Shaping a nanobody against the ribonuclease VapC

The target is VapC, a bacterial ribonuclease. The site is a largely helical surface of aromatic and aliphatic side chains, bordered by loops. A structure prediction model supplies every structure and outcome here; nothing is measured in an assay.

Target sequence: MILIDTSVWISLYRKDKAEIGQKMWALTAANEAALCGQVWVEFVGGFRKKDQRKEYEKLLKAYPFLDTSREAYEKAAEFLANHPRLGAGDAIIAATAVTQKVPLLTLDHDFKVLEKEGLEIISSAP

Starting nanobody sequence: QVQLVESGGGLVQAGGSLRLSCAASGFTVSDRFMYWYRQAPGKEREWVAAILLLFDSTEYADSVKGRFTISRDNAKNTVYLQMNSLKPEDTAVYYCYVYVGRDYWGQGTQVTVSA

Structure prediction before any mutation:
């Protein structure tokens, strides 16, 4: 399983990076792509129209879901304390990946600083 | 209640064909990614084929490309695996899989390919 960050879902929606589309297609076909609650809120919450939210919720429900535990929230708080420029959403996503022992696929460079905290980041492109 | 029931397995000679069926209940097959897996004796379960939501797109493991075809019949709420040019190494129990809030597996259907 690989946790798919919000930036990847946005890129798929915009169809702005063909190599990301191909990578996500391969991961989905092999049943290796997952999401978490923070990713759900960030992606779905970006749509103003109710019909769009319902459509994308139907798609996201087809993917495996990784729970964010209390331990993950405690870890996220540590990430924010140690890395003050990190966003709270990114900290929660990273902590979910670390506590679930899965790598993260992301287009967001802000996660890079967390590799030394045990976050494994999957290469998204050549 | 989500349920998957595989059928259509059996004994076939190398070079032969079989069609597996996965009858689904408790969800609509056109709303989900649907997968076939197989497990040979003494081996880990391996992915074989997928049918995805967008564009009725299909994907296959390299070992079965060009020989196997996944499809679905929405009216029957059923997914198929057409297996052609069968080889002895295709011998396995074949499982249908879906995620609907959690993992669901069928009981499996045995495929045996003799030389």
């Amino acid at each position: 399983m690989i946790l798919i960050d919000t930036s990847v879902w946005i890129s798929l929606y915009r169809k702005d990076k063909a190599e990301i589309g191909q990578k996500m297609w391969a991961l989905t076909a092999a049943n290796e792509a997952a999401l978490c609650g923070q990713v759900w809120v960030e992606f779905v919450g970006g749509f103003r129209k109710k019909d769009q939210r319902k459509e994308y919720e139907k798609l996201l429900k087809a993917y495996p879901f990784l729970d964010t535990s209390r331990e993950a929230y405690e870890k996220a708080a540590e990430f924010l304390a140690n890395h003050p420029r990190l966003g709270a959403g990114d900290a929660i996503i990273a902590a979910t990946a670390v506590t679930q022992k899965v790598p993260l696929l992301t287009l967001d460079h802000d996660f890079k600083v967390l590799e030394k905290e045990g976050l494994e980041i999957i290469s998204s492109a050549p | 209640q989500v349920q998957l029931v595989e059928s259509g397995g059996g004994l076939v000679q190398a070079g032969g064909s079989l069609r597996l069926s996965c009858a689904a209940s408790g969800f609509t097959v056109s709303d989900r990614f649907m997968y076939w897996y197989r497990q040979a004796p003494g081996k880990e379960r391996e992915w074989v084929a997928a049918i995805l939501l967008l564009f009725d797109s299909t994907e296959y493991a390299d070992s079965v490309k060009g020989r196997f075809t996944i499809s679905r019949d929405n009216a029957k709420n059923t997914v198929y695996l057409q297996m052609n040019s069968l080889k002895p190494e295709d011998t396995a129990v074949y499982y249908c899989y879906v995620y609907v809030g959690r993992d669901y597996w069928g009981q499996g259907t045995q495929v045996t390919v003799s030389a």

Numbering runs sequentially along each chain, without an antibody scheme. Each step alters the best design so far.

Does Phe33→Asn/Leu54→Trp/Glu59→Gln weaken or strengthen the nanobody's predicted grip? It weakens it. In the starting design, Phe33 in CDR1 rests against the target's Thr28, Ala62 and Tyr63. In CDR2, Leu54 grazes the target's Trp25 and Glu59 hydrogen-bonds to it. The variant has no reliable placement, and blame cannot be divided among the changes.

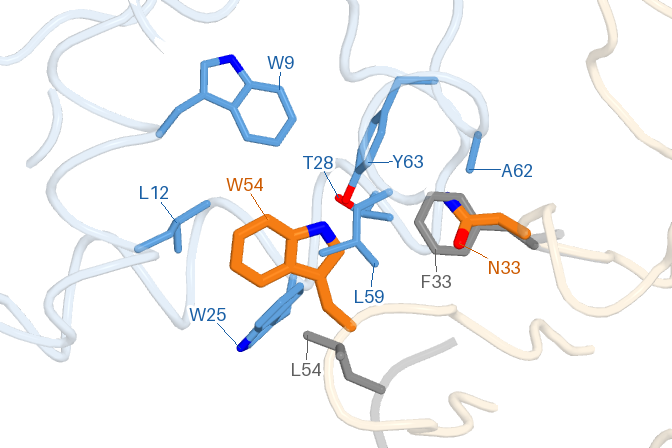
Leu54→Trp and Phe33→Asn near the target's Trp25, Thr28 and Tyr63, with old side chains gray, new ones orange and target residues blue. Each close-up shows one of several predicted models, with close polar atoms joined by dashes; the discussion ignores those that don't recur across predictions.

True or false: Thr58→Val/Glu59→Phe/Tyr97→Arg is predicted to bind less tightly than the starting design. True, by a wide margin. Thr58 only brushes the target's Trp25, but Glu59 and CDR3's Tyr97 hydrogen-bond to its Trp25 and Asn31, respectively. Disturbing both bonds may be costly, though the new arrangement is too uncertain to tell.

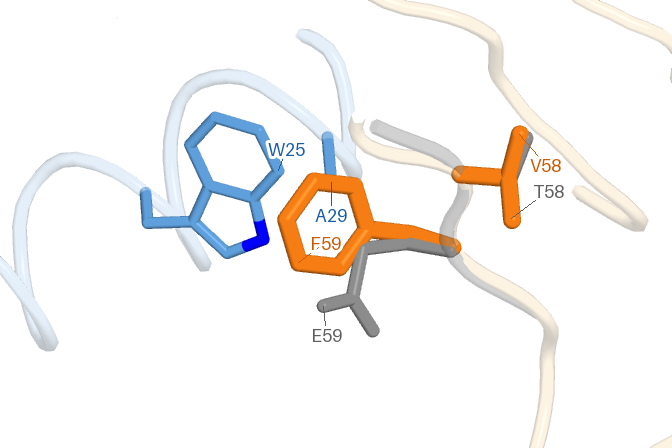
Glu59→Phe and Thr58→Val, overlaid on the earlier pose, beside the target's Trp25 and Ala29.

Should you prioritize Glu59→Thr on its own? No, predicted binding falls. Glutamate lies along the target's Trp25 and Ala29. No dependable pose emerges with threonine, which may be too short to cover them.

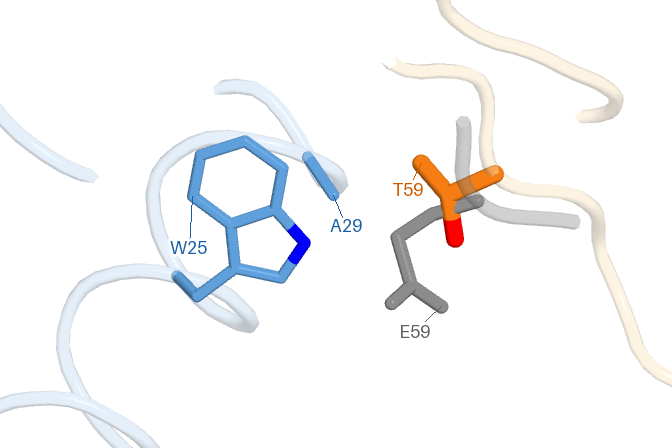
Glu59→Thr beside the target's Trp25 and Ala29.

What does Tyr99→Phe do to the modelled grip? It weakens it greatly. This CDR3 tyrosine lies against the target's Tyr63 and Pro64 and hydrogen-bonds to the backbone of Phe65. The variant cannot be placed with confidence. Since phenylalanine lacks only the hydroxyl, that bond probably matters.

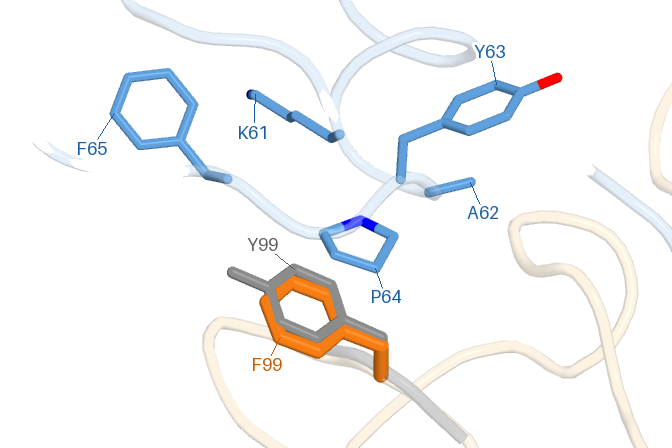
Tyr99→Phe beside the target's Tyr63, Pro64 and Phe65.

True or false: Phe33→Asn/Tyr35→Thr/Glu59→Gln lowers predicted affinity. False; it raises it greatly, and this becomes the best design so far. Asn33 only skims the surface phenylalanine covered. In CDR1, Tyr35's bond to the target's Thr28 backbone gives way to one from Thr35 to its Asn31. Gln59 still lies on the target's Trp25 and Ala29, without glutamate's hydrogen bond.

Elsewhere, the nanobody's Tyr37 gains a bond to the target's Ala30 backbone and its Phe55 meets Lys15 and Trp25, while its Trp47 and Tyr97 lose hydrogen bonds. Removing two bulky rings may let the nanobody settle differently, but no single change can take the credit.

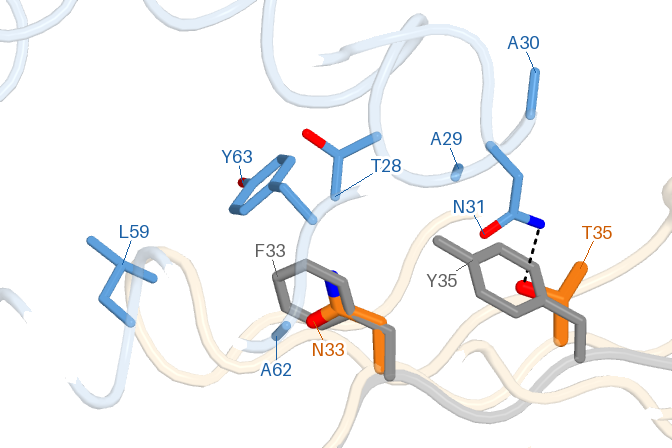
Tyr35→Thr and Phe33→Asn near the target's Thr28, Asn31 and Tyr63.

Is Thr35→Asn/Leu53→Ile/Tyr99→Ser worth prioritizing? No, computed binding drops sharply. The changes affect Thr35's bond to the target's Asn31, CDR2 Leu53's packing on its Leu59, and Tyr99's hold on its Tyr63 to Phe65 loop. No trustworthy pose remains, and losing the tyrosine could be explanation enough.

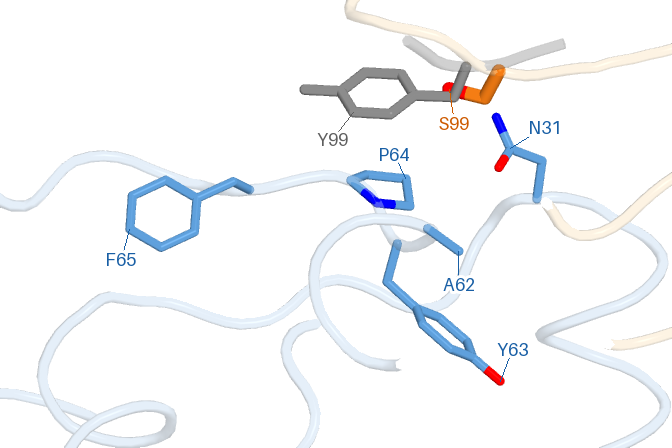
Tyr99→Ser beside the target's Tyr63, Pro64 and Phe65.

Would Asn33→Tyr loosen or tighten the predicted hold? It loosens it greatly. Asparagine sits lightly by the target's Thr28, Ala62 and Tyr63, and the variant finds no clear position. Although the starting design accommodates phenylalanine here, the rearranged interface may lack room for a ring.

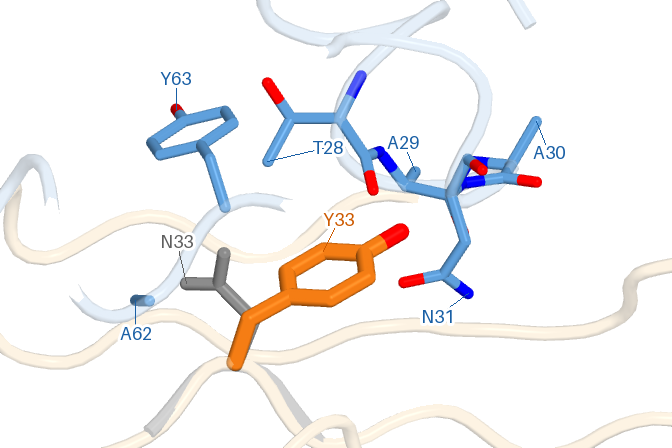
Asn33→Tyr, overlaid on the earlier pose, near the target's Thr28, Ala62 and Tyr63.

True or false: the Arg32→Gly variant is expected to bind less tightly. False; it is expected to bind more tightly, and glycine is kept. This CDR1 arginine hydrogen-bonds to the target's Lys61 backbone, whereas glycine just grazes Ala62. In exchange, the nanobody's Asn33 settles on the target's Thr28, its Ser57 packs against Trp25, and its Leu54 gains a backbone hydrogen bond with Trp25. A smaller, more flexible residue may help the loops seat themselves.

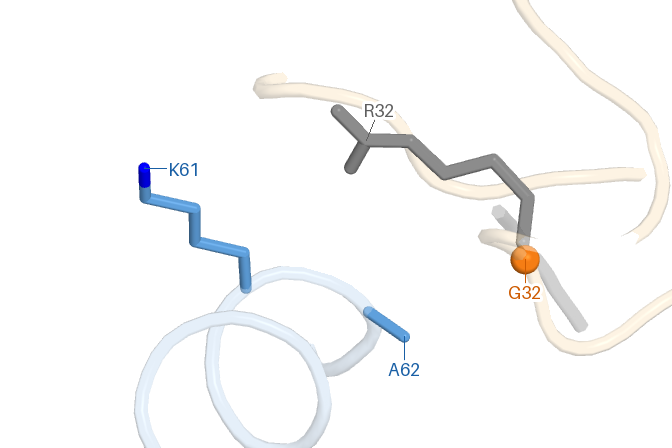
Arg32→Gly beside the target's Lys61 and Ala62.

Should Thr35→Gln be a priority? No, predicted binding falls steeply. Threonine now hydrogen-bonds to both the target's Ala29 backbone and its Asn31. Glutamine is also polar but gives no convincing pose, suggesting that length matters here.

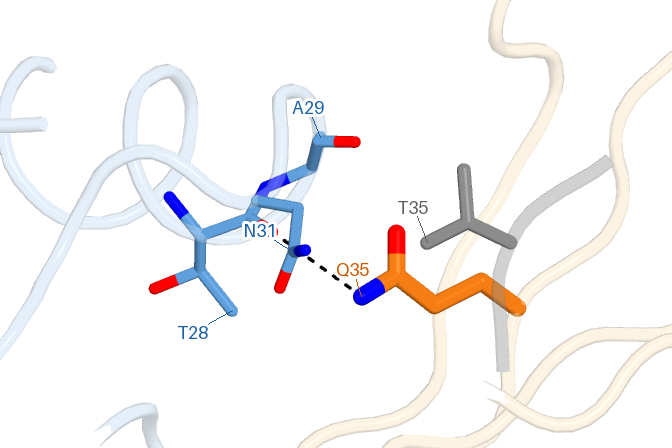
Thr35→Gln near the target's Thr28, Ala29 and Asn31.

Does Leu52→Tyr help or hurt the computed grip? It hurts it badly. This CDR2 leucine nestles against the target's Trp25 and Thr28. The tyrosine variant's placement is uncertain; its ring may be too large to fit against the helix.

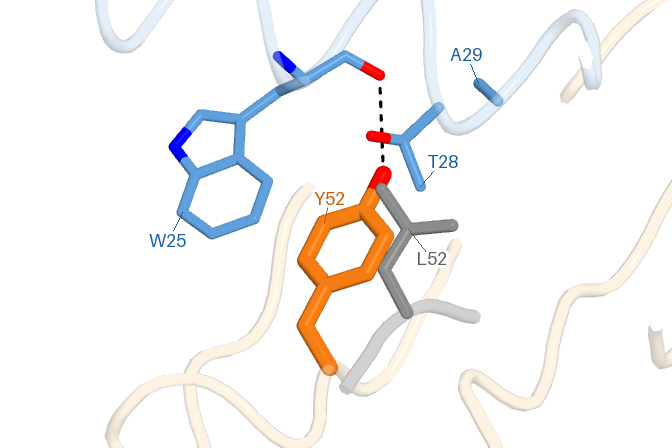
Leu52→Tyr beside the target's Trp25, Thr28 and Ala29.

True or false: Tyr97→Lys reduces predicted affinity. True, and greatly. Lysine touches the target's Asn31 as tyrosine does, but the nanobody's Thr35 and Tyr37 lose their bonds to that residue, and Leu54 loses its backbone bond with the target's Trp25. The ring may brace a polar network that a flexible, charged chain cannot.

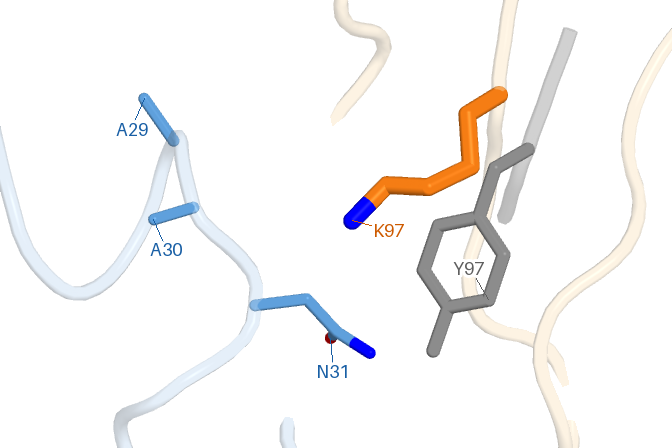
Tyr97→Lys near the target's Ala30 and Asn31.

Would you put Tyr99→Lys forward? You should not, as modelled binding is much weaker. Tyrosine lays a flat face on the target's Tyr63 and Pro64 while bonding to the Phe65 backbone. Lysine can donate hydrogen bonds but has no ring, and yields no reliable pose. Together with the phenylalanine result, this suggests that ring and hydroxyl work as a pair.

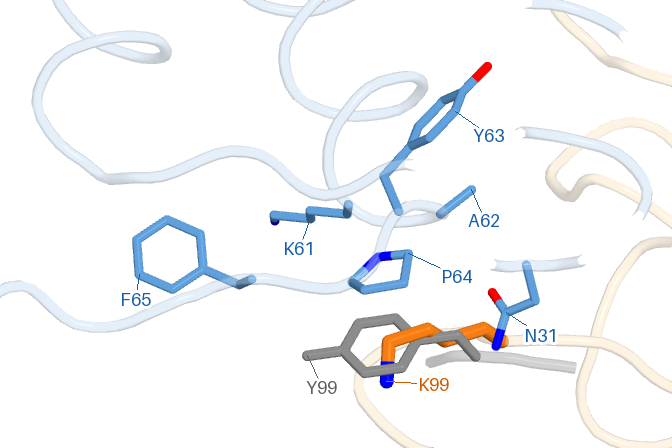
Tyr99→Lys beside the target's Tyr63, Pro64 and Phe65.

Which way does Thr35→Met move the predicted grip? Sharply toward weaker. Methionine cannot reproduce threonine's bonds to the target's Ala29 and Asn31, and the complex is left unresolved. With tyrosine, asparagine and glutamine also appearing in poorer designs, the position seems to suit something small and polar.

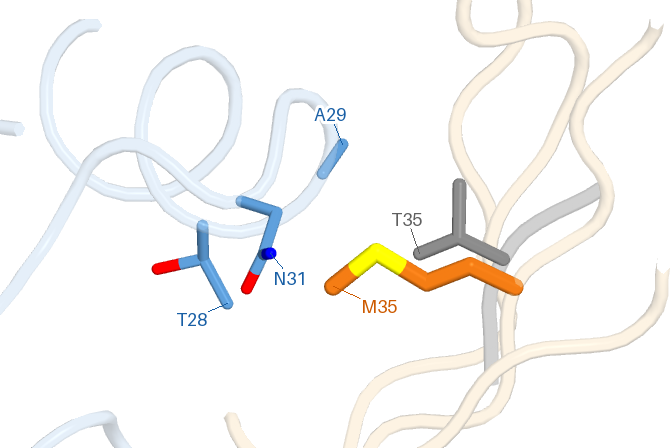
Thr35→Met near the target's Thr28, Ala29 and Asn31.

True or false: Phe55→Ile is computed to bind less tightly. True, far less. This CDR2 phenylalanine spans the target's Leu12, Lys15 and Trp25, while isoleucine reaches only Trp25. The nanobody's Thr35, Leu54 and Ser57 each lose a hydrogen bond, though its Tyr97 regains one. Hydrophobic character alone seems insufficient without the ring's breadth.

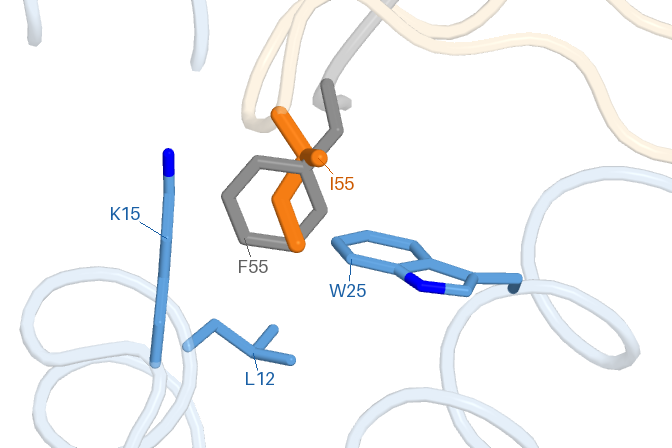
Phe55→Ile beside the target's Leu12, Lys15 and Trp25.

Does Gln59→Met deserve priority? No, expected binding drops a long way. Methionine keeps glutamine's contacts with the target's Trp25 and Ala29 and adds Ala26, while the nanobody's Leu54 loses its backbone bond with Trp25. The contacts do not fully explain so large a fall, but a polar tip may suit this spot better.

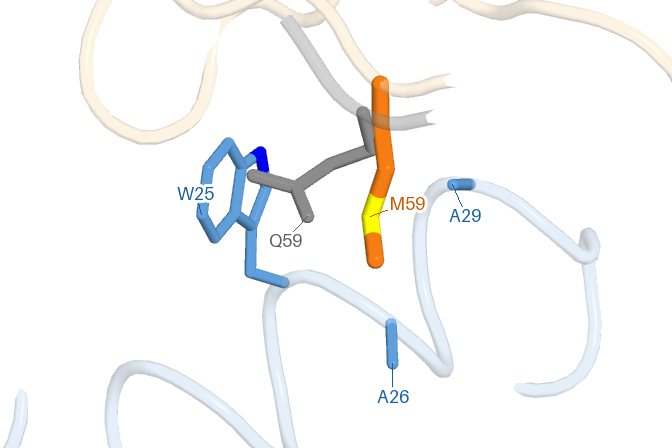
Gln59→Met beside the target's Trp25, Ala26 and Ala29.

Does Leu54→Trp, taken alone, weaken or strengthen the modelled hold? It strengthens it, and tryptophan is carried forward. Leucine by now touches the target's Leu12, Met24, Trp25 and Leu59. Tryptophan keeps Leu12 and Leu59 and reaches Trp9, Tyr13, Phe43 and Tyr56, apparently filling an aromatic pocket. The nanobody's Phe55 shifts from the target's Lys15 toward Met24 and Thr28.

The same change belongs to the weaker variant of the first step, which still has Arg32 and Tyr35, so its value probably depends on the rest of the nanobody.

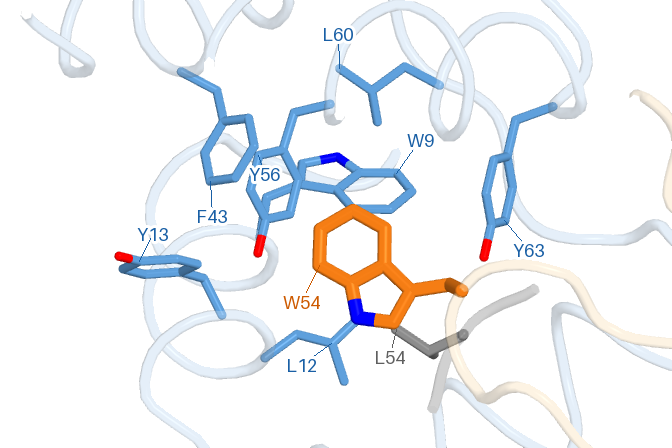
Leu54→Trp among the target's Trp9, Leu12, Tyr13, Phe43 and Tyr56.

True or false: Leu52→Asp weakens predicted binding. False; it strengthens it, and aspartate stays. Leucine contacts the target's Trp25, Thr28 and Ala29, and aspartate only Thr28. However, the nanobody's Gln59 gains a bond to the target's Trp25 backbone, its Asn33 meets Ala62, and its Trp54 trades Tyr13 for Tyr63. Aspartate forms no salt bridge with the target. Given tyrosine's poor showing here, its compactness may be what helps.

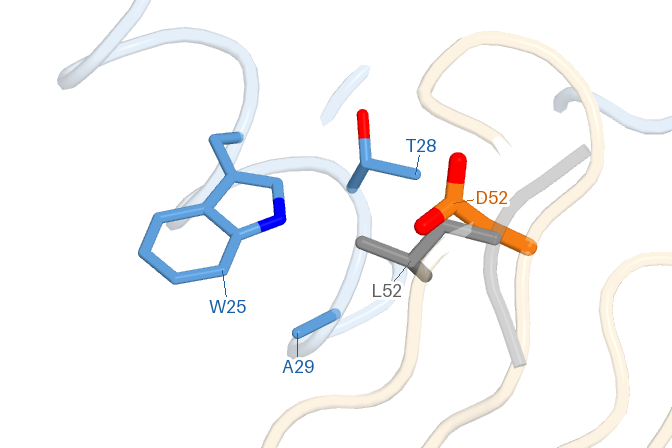
Leu52→Asp beside the target's Trp25, Thr28 and Ala29.

The best design overall carries Arg32→Gly/Phe33→Asn/Tyr35→Thr/Leu52→Asp/Leu54→Trp/Glu59→Gln. It is predicted to bind far better than the starting nanobody, with a confidently modelled interface.

Final nanobody sequence: QVQLVESGGGLVQAGGSLRLSCAASGFTVSDGNMTWYRQAPGKEREWVAAIDLWFDSTQYADSVKGRFTISRDNAKNTVYLQMNSLKPEDTAVYYCYVYVGRDYWGQGTQVTVSA

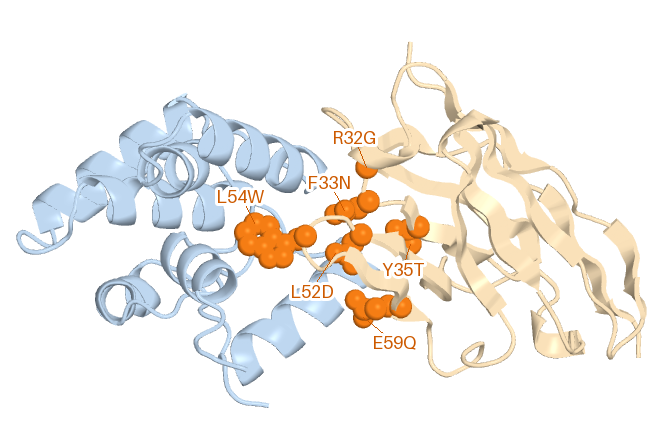
The whole final complex, with the target pale blue, the nanobody pale orange and side chains that differ from the start as orange spheres.

So what does VapC want from a binder? The predictions favor aromatic anchors. The nanobody's Trp54 sits among the target's Trp9, Leu12, Phe43, Tyr56, Leu59 and Tyr63, and its Phe55 covers Leu12, Met24 and Trp25. Its Tyr99 supplies a ring and a hydroxyl to the target's Tyr63 to Phe65 loop.

Between these anchors, the predictions favor polar partners: the nanobody's Thr35 and Tyr37 bond to the target's Asn31, with Tyr97 alongside, and its Ser57 and Gln59 bond to Trp25. Its Asp31 keeps a salt bridge to the target's Lys58, though no step tests it.

In this arrangement, the predictions favor compact residues at nanobody positions 32, 33, 35 and 52. They argue against rings at 33 or 52, longer chains at 35, methionine at 59, and replacing Phe55, Tyr97 or Tyr99 with side chains that imitate only part of their chemistry.